# Side-chain swaps in a minibinder for a LysR substrate-binding domain

The target is a LysR substrate-binding domain-containing protein from Pseudomonadota.

Target sequence: DSGLIARSLGSLEFVTCATPAYLAAHGTPDHPVELEKGHTLVRYFFPGSGKQNTLELLQGDERVLVQSRHIVAVNDSNAYLAAGLAGLGVIHTLRFMVQPHIDAGALVPVLTRWSAPPNPLSVVYMPNRHLSARVRVFVDWLVELFAAHPHVRQ

Starting minibinder sequence: MEEEEIKKIFEKSDDSVVLVMENAAQFRDALEELVKELEEEQKKSPEKGPFKGVELVDDDDDDVHIFFEL

Computed backbone of the complex, before any changes:
């Protein structure tokens, strides 16, 4: 803002998924409210603040804020993925983080007609007379790459 | 990282760019993989992606900043 420019590069795609064994034992949810009972959610808690990541899913005009009492709580990103891969519950995270596991059959996408609210990845730089040609070239390159990226929504 | 800290980086180097994702500390490892993808794409077209260094930092607000030195 004070001479800085922030441009959106797009929003990284999210996916809700669980292991095949978890789904065999608990059923495959068809609607996000089903996650509130009969399922376990893996939830991330921010280490410093202790606030928990909320799960909000959208389909058309419908919005569901999933509130579940049956959770597995983690405060580390590696632990989050590991808990999901271990079959402890349903995870909701970035697609490119889990896509290799989906491809290998270790995780199965669910609630695929539902989406996360946008959370863009932004590029920040100085656009004024101090802007070097290298910065301009790099930012243009990022915009091109993210516009073409299969897991980034524009 | 606060806006003032970002401005100090830009004051010391005109050739810095920052990527920001809010409340993204939980995705740090995925964002590190994204950086690896950018490094691989740079190898394909070095003149288009002219960065010399990259550092991923979580800040006090649980945002993630990715600093590129060009």
């Amino acid at each position: 803002d004070s001479g800085l420019i922030a441009r959106s590069l797009g929003s990284l795609e999210f996916v809700t998924c669980a292991t095949p064994a978890y789904l065999a034992a608990h059923g495959t949810p068809d609607h996000p409210v089903e996650l509130e009972k009969g399922h376990t959610l893996v939830r991330y808690f921010f280490p410093g603040s202790g606030k928990q990541n909320t799960l909000e899913l959208l389909q058309g005009d419908e919005r569901v804020l999933v509130q579940s009492r049956h959770i597995v709580a983690v405060n580390d990103s590696n632990a989050y993925l590991a808990a999901g891969l271990a079959g402890l519950g349903v995870i909701h995270t970035l697609r490119f983080m889990v896509q290799p596991h989906i491809d290998a059959g270790a995780l199965v996408p669910v609630l695929t007609r539902w989406s996360a609210p946008p959370n863009p990845l932004s590029v920040v730089y100085m656009p004024n007379r101090h802007l070097s040609a290298r910065v301009r070239v790099f930012v243009d390159w990022l915009v091109e790459l993210f516009a073409a990226h299969p897991h980034v929504r524009q | 990282m606060e806006e003032e800290e970002i401005k100090k980086i830009f004051e010391k180097s005109d050739d810095s760019v920052v990527l920001v994702m809010e409340n993204a500390a939980q995705f740090r490892d995925a964002l590190e993989e994204l950086v690896k993808e950018l490094e691989e794409e740079q190898k394909k077209s070095p003149e288009k992606g002219p960065f010399k260094g990259v550092e991923l930092v979580d800040d006090d607000d649980d945002d993630v900043h990715i600093f590129f030195e060009l």

All structures and outcomes here are computed, not measured, and real binding may differ.

## 1. D29E/E33Q

Both swaps lie in the binder's second helix, where D29 hydrogen-bonds to target S77 and N78 and E33 only grazes target F96. The variant gives a predicted gain and becomes the parent sequence.

E29 lies against N78 and bonds to S77 through the backbone, while Q33 settles onto F96. A neutral amide may suit that aromatic surface better than a carboxylate, although either swap could be responsible.

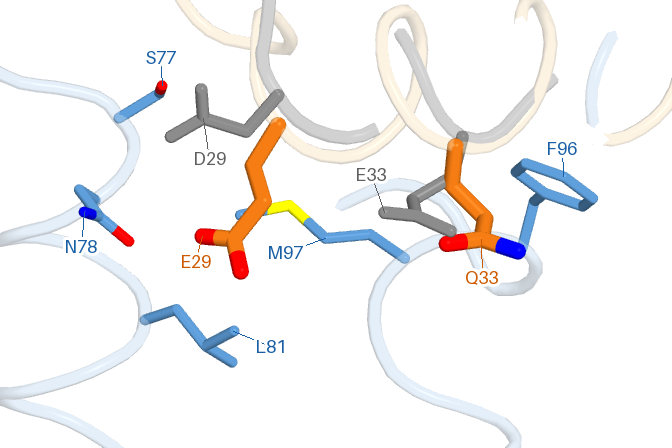
D29E/E33Q near target S77, N78, F96 and M97, with old side chains in gray, new ones in orange and target residues in blue. Throughout, dashed lines are the polar contacts of just the one model drawn; a bond that most other predictions lack is treated as absent in the text.

## 2. E3L/D14N

Binder E3, in the first helix, hydrogen-bonds to target S2 and touches L4, while loop residue D14 rests against target R129. Predicted affinity falls, and the parent sequence stays.

L3 merely brushes L4, and N14 has only faint contact with target S132 and V135. Losing a hydrogen bond, or a negative charge beside an arginine, could explain the result.

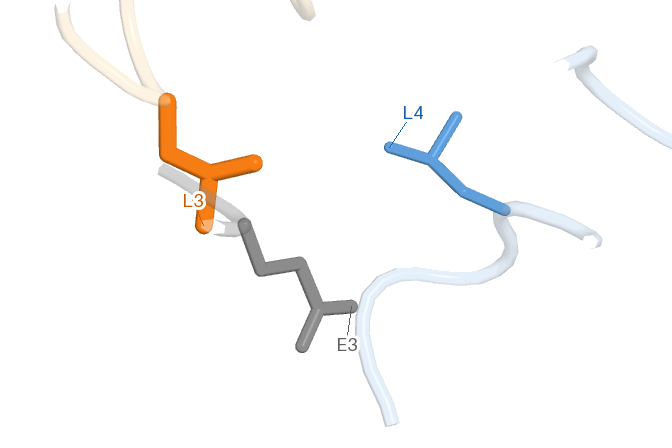
E3L beside target L4, with the old binder superimposed on the new pose.

## 3. F10L/V20F

In the binder's first helix, F10 covers target L4, V124, Y125 and M126. V20, in the first strand, pairs its backbone with target S122. Predicted affinity is essentially unchanged, so neither swap is kept.

L10 gives up L4 but holds the rest of the patch, and F20 preserves the pairing. Leucine seems an adequate hydrophobic substitute, unless the two swaps offset each other.

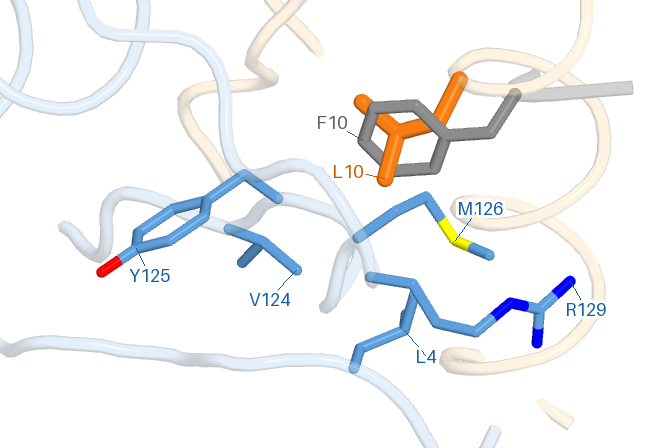
F10L among target L4, V124, Y125 and M126.

## 4. L19E/F27Y

Binder L19, in the first strand, nestles among target L9, L121 and V123. F27, in the second helix, meets target F14 and L94. The result is a large predicted loss, and the variant is discarded.

E19 makes only glancing contacts, whereas Y27 retains both partners and adds target T93. The likelier cause is the charge at 19, since a carboxylate is costly to strip of water and place among hydrocarbon side chains. The new hydroxyl at 27 may also contribute.

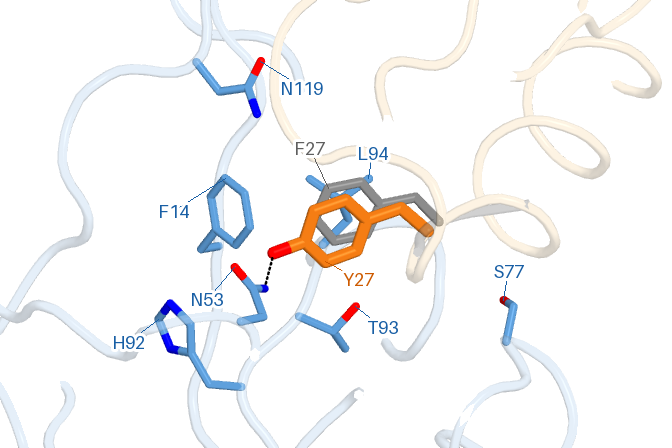
F27Y with target F14, T93, L94 and their neighbors.

## 5. D14E/L70I

Binder D14 lies against target R129, and the terminal L70 touches target V135 and F138. The prediction shows no appreciable change, and the parent sequence stands.

E14 leaves R129 and skims target N128 and H130. I70 keeps F138 and exchanges V135 for R134. Both swaps preserve chemical character, which may be enough at these loop positions.

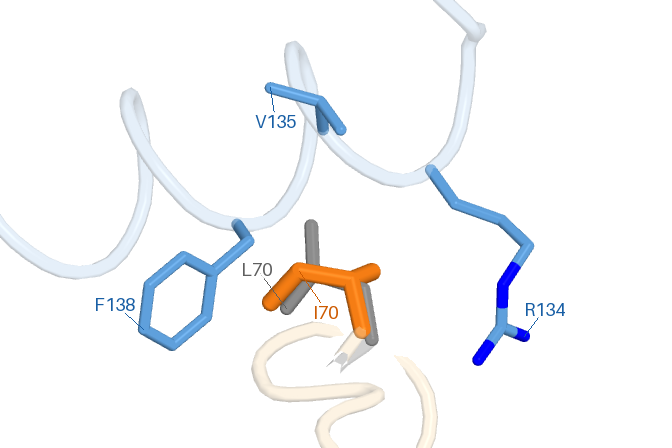
L70I beside target R134, V135 and F138.

## 6. E3D/E41Y

Binder E3 bonds to target S2, while E41, in the second helix, lies across target W141 and L145. This pair brings a predicted loss and is not carried forward.

D3 has no lasting contact with the target, and Y41 meets the same residues as the glutamate did. Aspartate may be too short to reach S2, and the aromatic ring evidently does not rescue the variant.

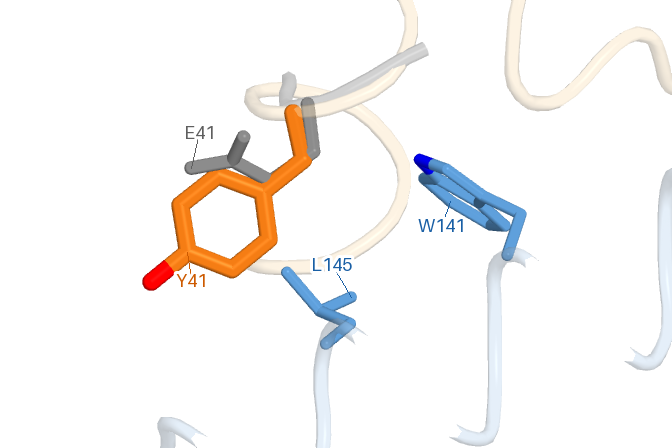
E41Y against target W141 and L145.

## 7. F10L/A30K

Binder F10 sits on the target patch around Y125, and A30, in the second helix, faces target L94 and M97. Predicted affinity drops, leaving the parent sequence in place.

L10 again loses L4. K30 hydrogen-bonds to target N78 and keeps M97, but leaves L94. Because F10L appears tolerated in variant 3, suspicion falls on the lysine, which is long and charged for a largely nonpolar site.

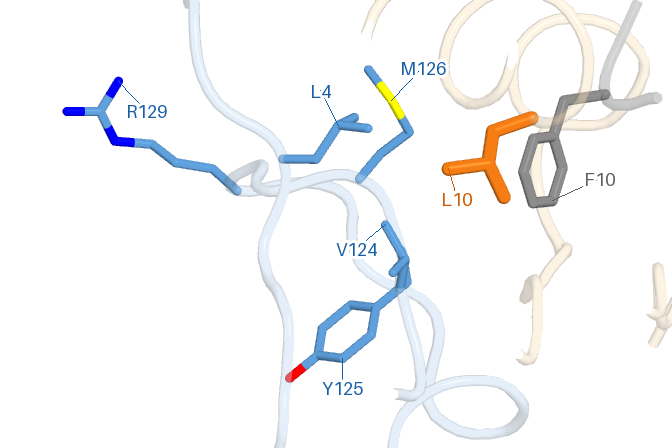
F10L next to target L4, V124, Y125 and M126.

## 8. A30L/Q42N

Within the binder's second helix, A30 contacts target L94 and M97, and Q42 leans on target W141. A predicted loss follows, so both swaps are dropped.

L30 adds target F96 to its contacts, but binder Q33 loses that ring, and the shorter N42 no longer holds W141. Leucine may crowd the site despite being hydrophobic, though the change at 42 could equally account for the loss.

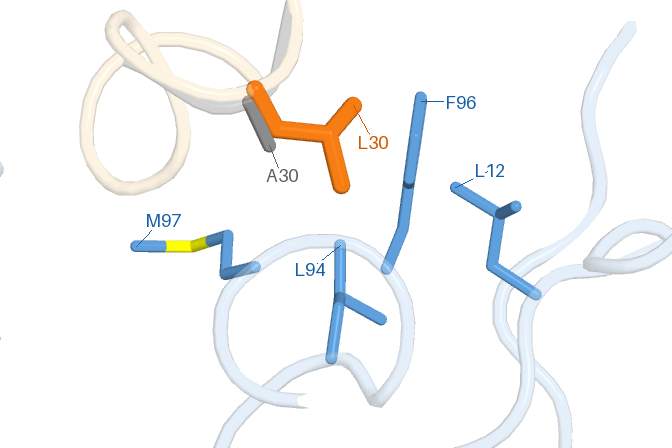
A30L among target L12, L94, F96 and M97.

## 9. N23H/E29D

Binder loop residue N23 touches target F46. E29, here returned to its starting identity, lies by target S77 and N78. Predicted affinity declines, and the parent sequence is retained.

H23 still meets F46, while D29 hydrogen-bonds to S77 and N78 and touches target M97. These contacts offer no clear explanation for the decline.

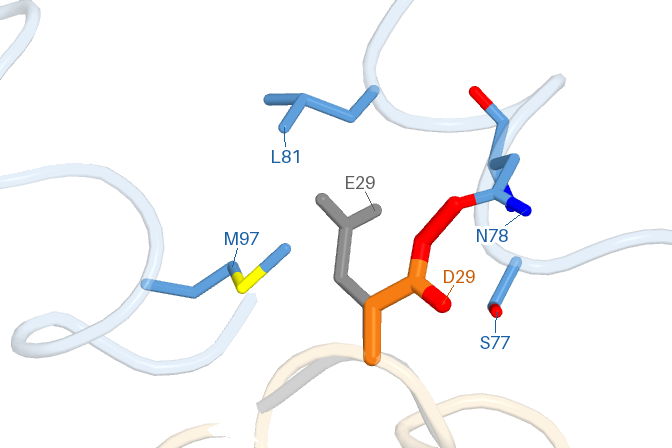
E29D beside target S77, N78, L81 and M97.

## 10. E3Q/E22Y

Binder E3 engages target S2 and L4, and loop residue E22 forms a backbone hydrogen bond with target N119. The variant is set aside after a predicted loss.

Y22 keeps the backbone bond, but Q3 makes no persistent contact. Glutamine is about as long as glutamate, so position 3 may need charge as well as reach. An effect of the tyrosine cannot be excluded.

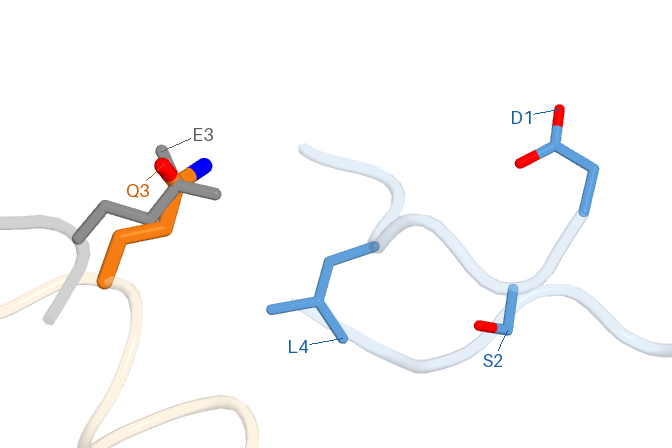
E3Q near target D1, S2 and L4.

## 11. E22H/E29L

Binder E22 and E29 make backbone hydrogen bonds with target N119 and S77, respectively, and E29 also touches N78. Predicted affinity holds level, and the parent sequence is unaltered.

Both bonds survive, as is plausible for interactions made through the main chain. L29 additionally reaches target L81 and M97, so nonpolar contact may substitute for whatever the glutamate provides.

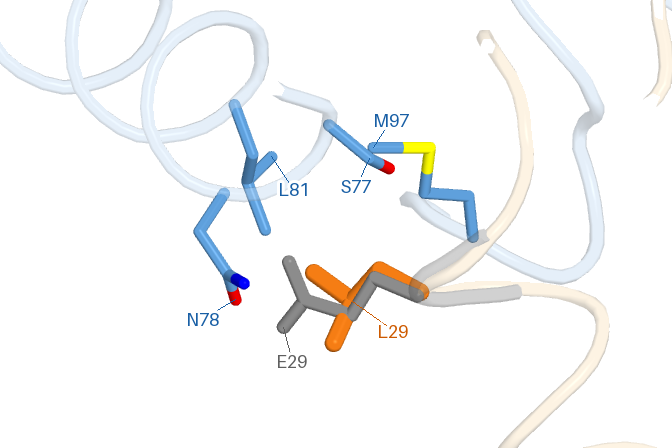
E29L with target S77, N78, L81 and M97.

## 12. F10D/E22A

Binder F10 spans target L4, V124, Y125 and M126, while E22 bonds to target N119. Here predicted affinity falls, and neither swap is adopted.

A22 maintains the backbone bond, but D10 disengages from the target. Nearby, binder E3 and K7 lose their hold on target S2. A small, charged residue probably cannot cover the hydrophobic patch that steadies the first helix.

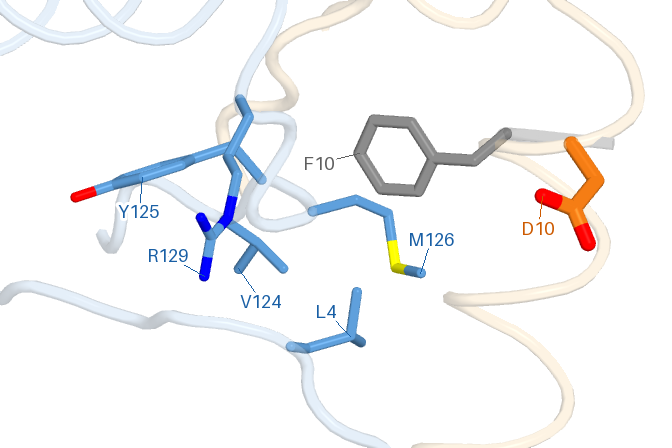
F10D facing target L4, V124, Y125 and M126.

## 13. E3S/E41D

Binder E3 reaches target S2 and L4, and E41 touches target W141 and L145. Shortening both side chains produces a predicted loss, so the parent sequence remains.

S3 loses steady contact, binder I6 and K7 come away from L4, and D41 keeps only L145. Lost reach could matter at either site. Every replacement for E3 has now accompanied a predicted loss, though always alongside another swap.

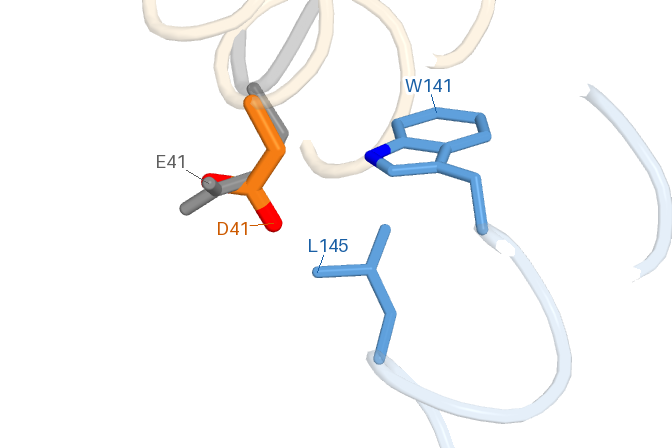
E41D by target W141 and L145.

## 14. F10L/A30G

Binder F10 covers the target patch from V124 to M126 along with L4, and A30 touches target L94 and M97. Predicted affinity rises, and this variant becomes the new parent sequence.

L10 keeps all but L4, while G30 only lightly meets target L94, F96 and M97. Binder I6 and V20 gain contact with target V124. Variant 7 differs only in having lysine at 30, so glycine is favored over lysine there. Removing the side chain may let the helix seat better, but the gain over the previous parent could involve both swaps.

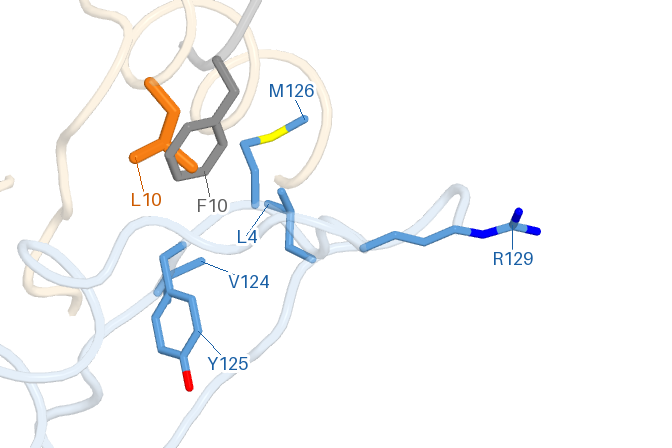
F10L alongside target L4, V124, Y125 and M126.

## 15. L10F/V20A

Binder L10 contacts target V124, Y125 and M126, and V20 both pairs with target S122 and touches V124. The outcome is a predicted loss, and the variant is not kept.

F10 regains target L4, while A20 retains the pairing but loses V124. Alanine offers less surface and favors strands less than valine does. The restored phenylalanine may also be a poorer fit in this parent sequence.

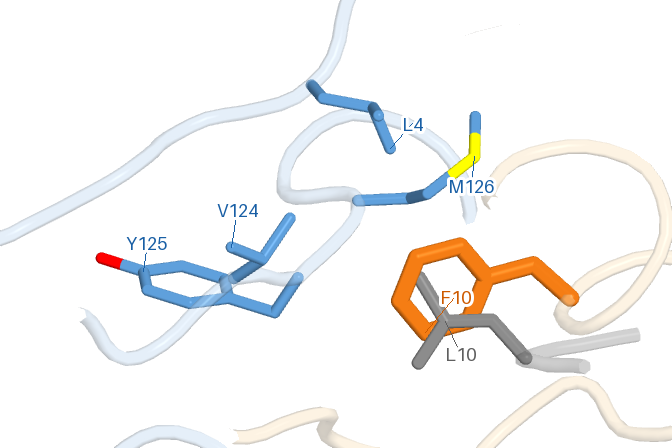
L10F against target L4, V124, Y125 and M126.

## 16. V20I/G49K

Binder V20 adjoins target S122 and V124, and loop residue G49 just skirts target F138 and W141. Predicted affinity falls, so the parent sequence is kept.

I20 preserves the valine's contacts, and K49 finds no stable partner. The contacts leave the cause uncertain, but glycine may allow a loop shape that lysine adopts less readily.

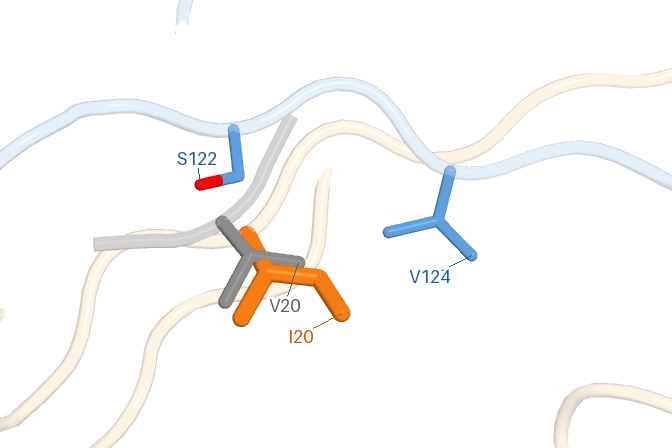
V20I beside target S122 and V124.

## The final design

The best design is variant 14, which carries F10L/D29E/A30G/E33Q relative to the start. It shows a large predicted gain over the starting sequence, and its interface is modelled with confidence.

Final sequence: MEEEEIKKILEKSDDSVVLVMENAAQFREGLEQLVKELEEEQKKSPEKGPFKGVELVDDDDDDVHIFFEL

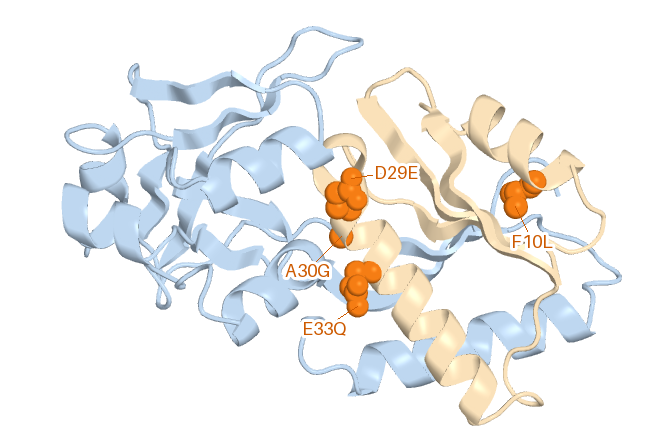
The final complex, with the target in pale blue, the binder in pale orange and side chains that differ from the start as orange spheres.

## What this target wants from a binder

The predictions favor a binder strand that pairs with the target's own, joining binder V18 to target V124 and binder V20 to target S122. Hydrophobic side chains flank this pairing: binder L19 meets target L9, L121 and V123, F27 meets target F14 and L94, and L10 covers target V124 to M126. Acidic residues at binder positions 10 and 19 are best avoided, with L19E part of the largest predicted loss.

Along the binder's second helix, the predictions favor glycine at 30, while variants with lysine or leucine there fare worse. Q33 suits target F96, and position 29 appears to accept glutamate or leucine beside target S77 and N78. Binder L34, L38, F51, F68 and L70 cover the nonpolar target surface that includes F138, W141, L142 and F146, although only L70 among them is varied.

At the edges, the predictions favor keeping binder E3, the longer side chains of E41 and Q42, and G49. Position 22 holds its backbone bond with every side chain tried. Because all swaps come in pairs, these preferences remain inferences, and added contacts alone do not reliably bring a predicted gain.